The target is a DUF551 domain-containing protein from Enterobacteriaceae: MEFTKEQLIERINEALPCFRHCITPDNELQTLKKTIAIYEIALAALNAPLVNEWIACADKMPEDDTVVLVCQEDGITFCAEVSGGEFYPDEFPNVPARGREITHWMPMPETPRNGKENAQ

The starting design is a minibinder of 91 residues: SDEEVRQIIKALQLISYALFRLLRHVIEYDKNEELYRFLMKIAKRHYEFMVEFRELLKKKGYDEEADELSKLIEYFERKIKEIEEEYERAR

Modelled complex:
């Protein structure tokens, strides 16, 4: 497992500079910035023994007006904005998530809606 | 260890979503063929990594985790295949 984890870390570290180079003065994509942030969360999870764990919704709900990563009961993961105690998926922001239950969440390091700028 | 396996699966879930959303964005808005091909190359490597890791989990007796990863692999493959088909139709 240690060797496999090191390989994944290497692939993340190879991809991140390429994504960062895709952000130019003429092309600043919010989706690309979110991709970079998600890769950085994945890298942090691999480098830390017990940090960046999924937070069970049953234990704690995220604050309204934040953007979070969510995990459904089947393990499928996506970004959502929290409003009125509901999760609004990034792909369909006008409709709260329906169908499979969102069971866990974790914070995004994005600054505009999260309020955290120095997440470790 | 069990903890390391969970860390890797969490990272794979996150990367799978990020790649899917970026590829979706590129085919819908940017239409940059060079960027598309680069991202598809990354997606193929990611798919291969997940398949290899699932086989390692089976060999190590992490059967529940291997089943969980199989669901992620199926999801990712379906999404990437949908994107590829959509791109080829649009050129």
């Amino acid at each position: 497992m240690e060797f496999t984890k090191e390989q994944l870390i290497e692939r993340i570290n190879e991809a991140l500079p390429c994504f960062r180079h895709c952000i130019t003065p003429d092309n600043e994509l919010q989706t690309l910035k979110k991709t970079i942030a998600i890769y950085e969360i994945a890298l942090a999870a691999l480098n830390a023994p017990l940090v960046n764990e999924w937070i069970a919704c049953a234990d704690k709900m995220p604050e309204d007006d934040t953007v979070v990563l969510v995990c459904q009961e089947d393990g499928i993961t996506f970004c959502a904005e929290v409003s009125g105690g509901e999760f609004y998926p990034d792909e369909f922001p006008n409709v709260p998530a329906r169908g499979r239950e969102i069971t866990h969440w974790m914070p995004m390091p994005e600054t505009p809606r999260n309020g955290k700028e120095n997440a470790q | 260890s069990d903890e390391e396996v969970r860390q890797i699966i969490k990272a794979l879930q996150l990367i799978s979503y990020a790649l899917f959303r970026l590829l979706r964005h590129v085919i819908e808005y940017d239409k940059n063929e060079e960027l598309y091909r680069f991202l598809m190359k990354i997606a193929k490597r990611h798919y291969e990594f997940m398949v290899e890791f699932r086989e390692l989990l089976k060999k190590k007796g992490y059967d529940e985790e291997a089943d969980e990863l199989s669901k992620l692999i199926e999801y990712f493959e379906r999404k990437i295949k949908e994107i590829e088909e959509e791109y080829e139709r649009a050129r």

The binder's first helix lies across the target's helical residues I38, Y39 and A42 and reaches a strand carrying T77, F78 and C79. Its second helix covers the target's N-terminal region, including M1, L8 and F19, while the third touches target I76. All structures and effects described here are computed, not measured by experiment. Mutations are always in the binder, and each design is made from and compared with the parent sequence, meaning the best so far.

The first design combines L12W and L56N, replacing leucines that rest against target L8 and M1, respectively. The predicted effect is strongly negative, and the binder has no reliable placement on the target. Tryptophan may be too bulky, or asparagine too polar, but the two effects cannot be separated.

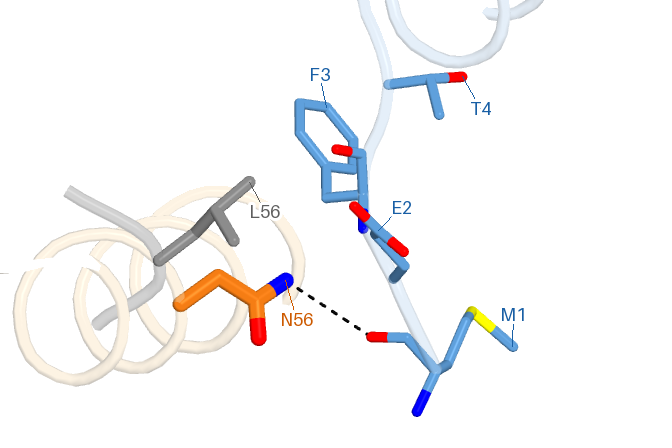
L56N, with the old side chain in gray, the new one in orange and target M1, E2, F3 and T4 in blue. Each close-up shows one of several predicted models, with close polar atoms joined by dashes; the discussion ignores those that don't recur across predictions.

The next design carries E4Y and Q13I. Binder E4 forms a salt bridge with target K5, and binder Q13 hydrogen-bonds to the backbone of target G75. Computed binding goes down sharply, leaving the bound geometry uncertain. Tyrosine has no charge and isoleucine has no hydrogen-bonding side chain, so losing either polar interaction could be responsible.

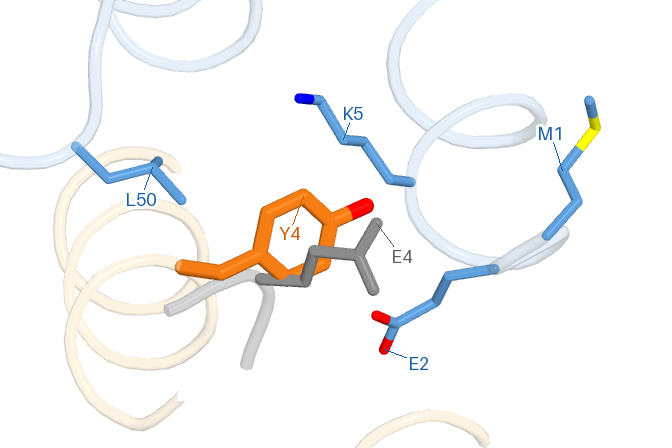
E4Y beside target M1, E2, K5 and L50.

A18V and L22V enlarge one side chain and shorten another. Binder A18 sits among target T35, I38 and Y39, while binder L22 meets T31, L32 and T35. This design comes out far behind in the prediction, with no dependable model of the complex. Valine may crowd the alanine's space or fall short of the leucine's partners, and its branching also suits helices poorly.

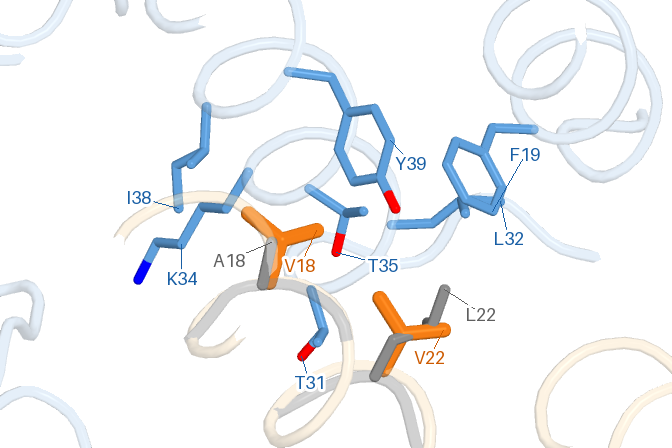
A18V and L22V, laid onto the parent's pose, near target T31, L32, T35, I38 and Y39.

Still from the starting sequence, H25D changes a histidine that touches target T31, and D30S changes a loop residue with no stable target contact. The predicted effect is positive, and both mutations enter the parent sequence. Binder D25 adds a hydrogen bond to T31, S30 grazes target L29, and binder R24 gains a salt bridge with target E91. The new polar interactions plausibly help, although neither mutation is tested alone.

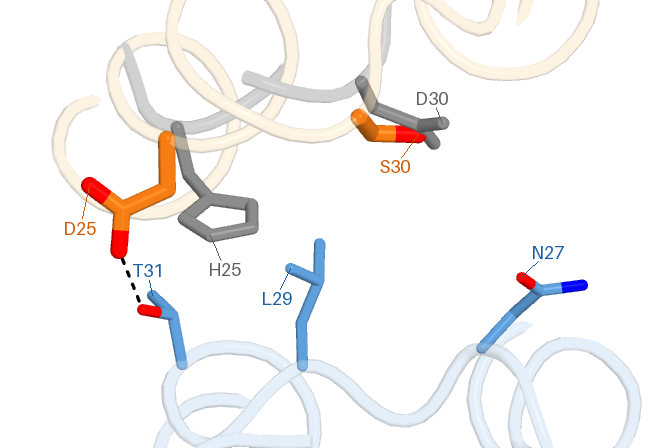
H25D and D30S with target N27, L29 and T31.

R21Q and S30E replace an arginine now paired with target D90 and the serine near target L29. Computed binding goes down. Binder E30 hydrogen-bonds to target N27, but Q21 only brushes target T31, and the bridge from binder R24 to target E91 disappears. The new hydrogen bond probably cannot make up for the lost pairing with this acidic patch.

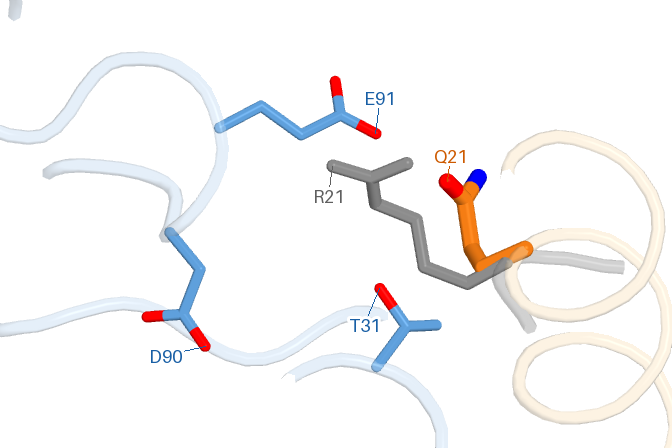
R21Q near target T31, D90 and E91.

R45K exchanges one positive residue for another at a position close to the like charge of target R11. The mutation is predicted to be harmful. The lysine makes only marginal contact with R11 and keeps the same charge, so the contacts offer no clear explanation.

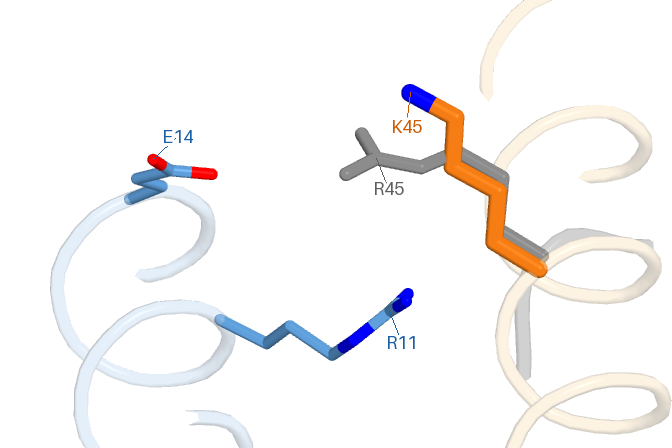
R45K alongside target R11 and E14.

Q7R is paired with F53Y. Binder Q7 hydrogen-bonds to the backbone of target A45 and lies against P49, while binder F53 touches target T4. The pair comes out behind in the prediction. The new residues keep their contacts with P49 and T4, but the backbone hydrogen bond is gone, and binder I8 loses contact with T4. Glutamine may fit that backbone better than the longer arginine, though the tyrosine could also contribute.

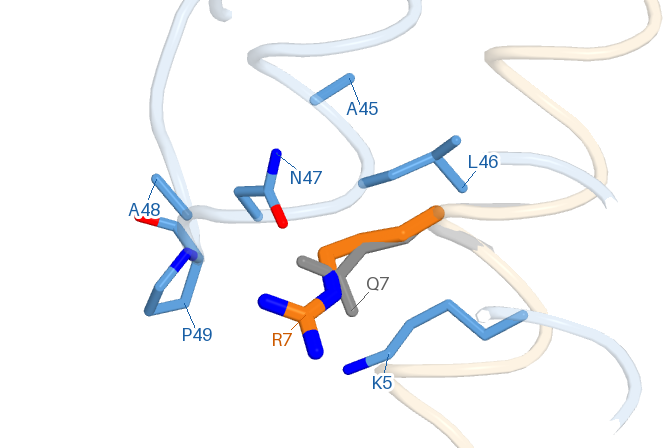
Q7R with target A45, L46, A48 and P49.

Y17I replaces a tyrosine that lies against target I38, T77, F78 and C79 and hydrogen-bonds to the C79 backbone. Computed binding drops steeply, and no trustworthy bound arrangement emerges. Isoleucine is hydrophobic but offers neither a broad ring nor a hydroxyl, which suggests that this site depends on more than a nonpolar side chain.

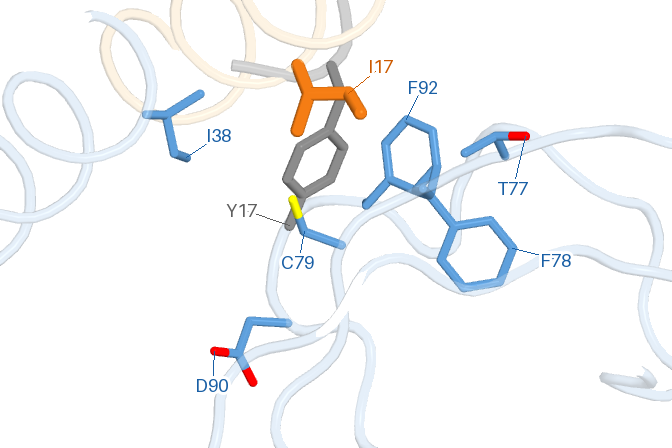
Y17I among target I38, T77, F78 and C79.

K10V substitutes a short side chain for a lysine that contacts target W54 and hydrogen-bonds to the backbone of N52. The predicted effect is roughly neutral, and the parent sequence stays. Binder V10 touches target L50, while binder E3 and Q7 gain hydrogen bonds to the target backbone and Q13 loses its own. These gains and losses may cancel.

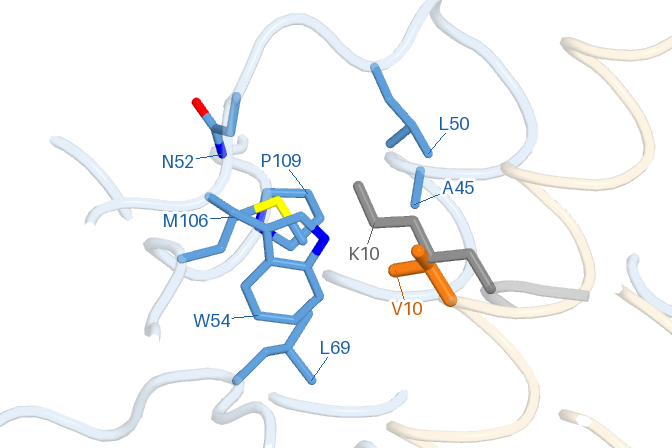
K10V near target L50, N52 and W54.

Q13N and D25S shorten residues that hydrogen-bond to target G75 and T31, respectively. Computed binding is about the same, and neither mutation is kept. Binder N13 still bonds to the G75 backbone, whereas S25 touches T31 without a hydrogen bond. New contacts nearby, including a hydrogen bond from binder S30 to target E28, may compensate.

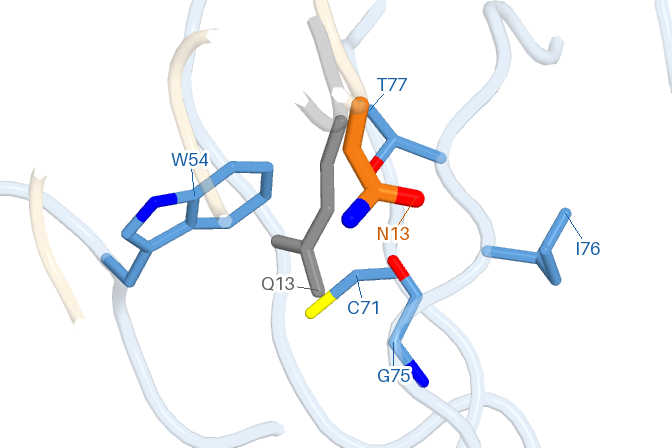
Q13N beside target G75, I76 and T77.

E3Q removes the charge from a residue resting on target P49. The mutation is predicted to be helpful and joins the parent sequence. Glutamine makes the same contact, so packing does not explain the gain. Weaker long-range repulsion is possible, since binder E3 lies near target E53 in the starting model, but that close approach is already absent before this mutation.

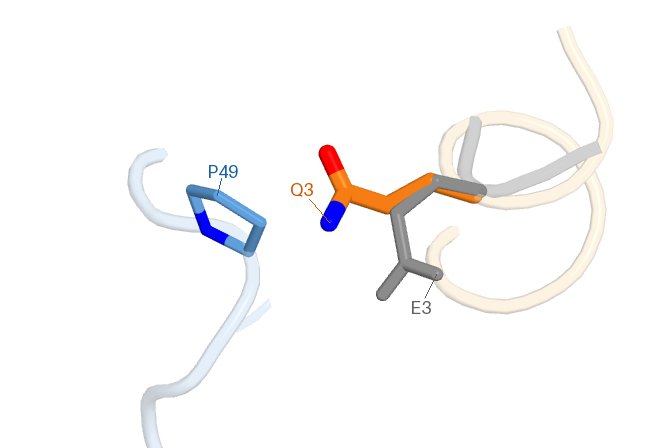
E3Q next to target P49.

L56K and K60E alter the second helix, where binder L56 now only skims target M1 and T4, and K60 has no persistent partner. Computed binding goes up, and both mutations are carried forward. Each new side chain lies against M1, with K56 hydrogen-bonding to T4 and E60 to the M1 backbone. Long side chains with polar tips appear to suit the target's N-terminus, though the credit belongs to the pair.

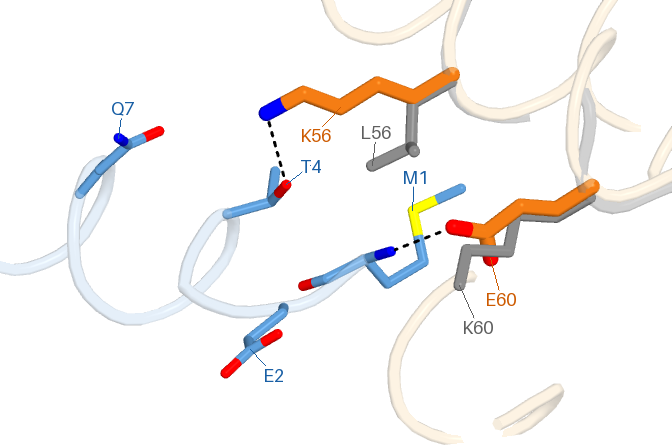
L56K and K60E with target M1, E2, T4 and Q7.

A11V and F38M change an alanine facing target A42 and L46 and a phenylalanine against target C18 and F19. The design comes out far behind in the prediction. Both positions keep their partners, with V11 adding target L8 and M38 adding target C22, but binder L14 loses target I38. Valine may wedge the first helix out of place, although removing the aromatic ring could also matter.

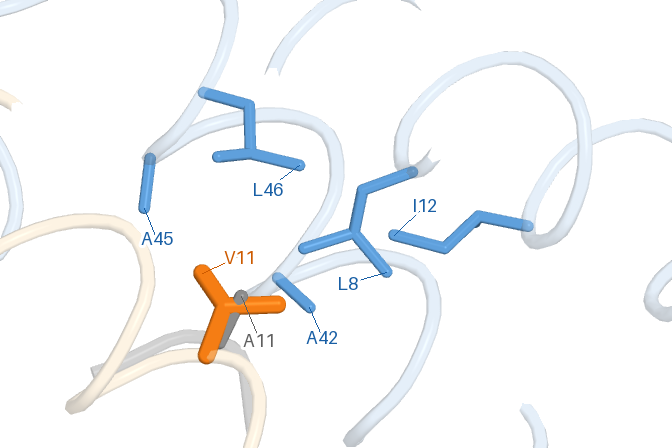
A11V among target L8, I12, A42, A45 and L46.

R21E reverses the charge of the arginine that pairs with target D90. The predicted effect is negative. The glutamate finds a salt bridge with target K34 instead, while binder K10 and Q13 lose their hydrogen bonds to target N52 and G75. An acid beside target D90 and E91 is probably unfavorable, even with a new partner available.

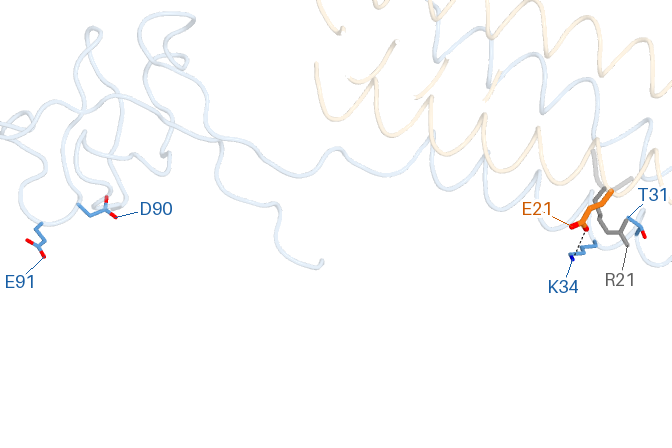
R21E near target K34, D90 and E91.

Combining A11V with R21E alters both the alanine against target A42 and L46 and the arginine paired with target D90. Computed binding goes down by a large margin. Binder V11 again reaches target L8, and E21 makes only a glancing contact with target T31. Because R21E alone costs less in the same parent sequence, the comparison points to valine as an added burden, probably through crowding.

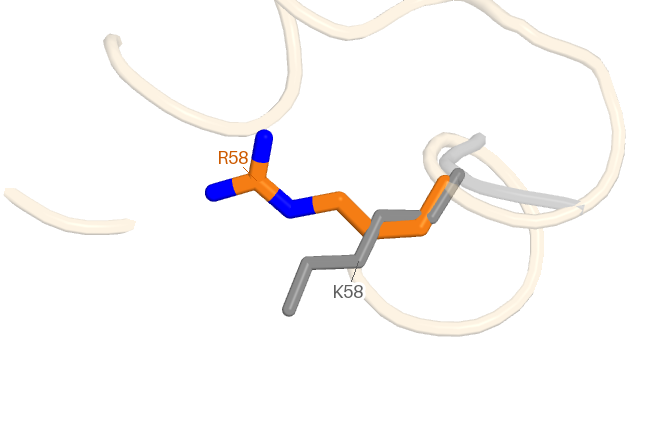
K58R, with no target residue close enough to be drawn.

That comparison rests on a parent sequence that also serves for a separate design, K58R with R91N, in which neither original residue has a lasting target contact. The pair is predicted to be harmless but brings no gain and is not kept. The replacements also stay clear of the target, which likely explains the result.

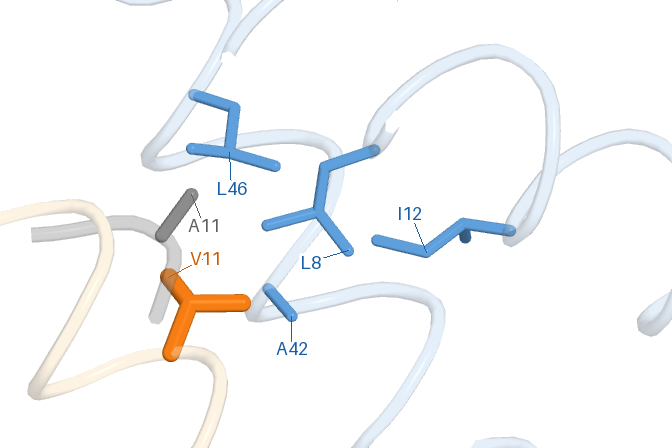
A11V with target L8, I12, A42 and L46.

The best design overall carries E3Q, H25D, D30S, L56K and K60E, and comes out far ahead of the start in the prediction, with a confidently modelled interface: SDQEVRQIIKALQLISYALFRLLRDVIEYSKNEELYRFLMKIAKRHYEFMVEFREKLKKEGYDEEADELSKLIEYFERKIKEIEEEYERAR

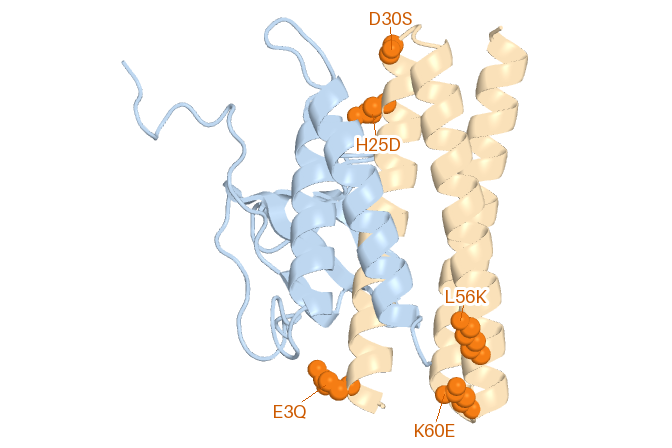
The whole final complex, with the target in pale blue, the binder in pale orange and the side chains that differ from the start as orange spheres.

The predictions favor a binder whose first helix fits closely against the target's nonpolar surface. Binder Y17 has the clearest individual support, with its ring against target I38 and the T77 to C79 strand and a hydrogen bond to the backbone. Small alanines at binder positions 11 and 18 and leucines at 12 and 22 also appear preferred, although that evidence comes from paired mutations. Binder L14, I15, F38 and F49 complete the modelled hydrophobic face.

Around this core, the predictions favor polar residues matched to their surroundings: arginine at binder position 21 for target D90, glutamine at 7 for the A45 backbone, and neutral glutamine at 3 beside P49. Binder D25 with S30 is favored near target T31, as is K56 with E60 at the target's N-terminus. Arginine is preferred to lysine at binder position 45 for unclear reasons, while position 10 tolerates valine. The changes to avoid are enlarging the closely packed alanines, replacing Y17 with a smaller aliphatic residue, and giving up the positive charge that faces the target's acidic patch.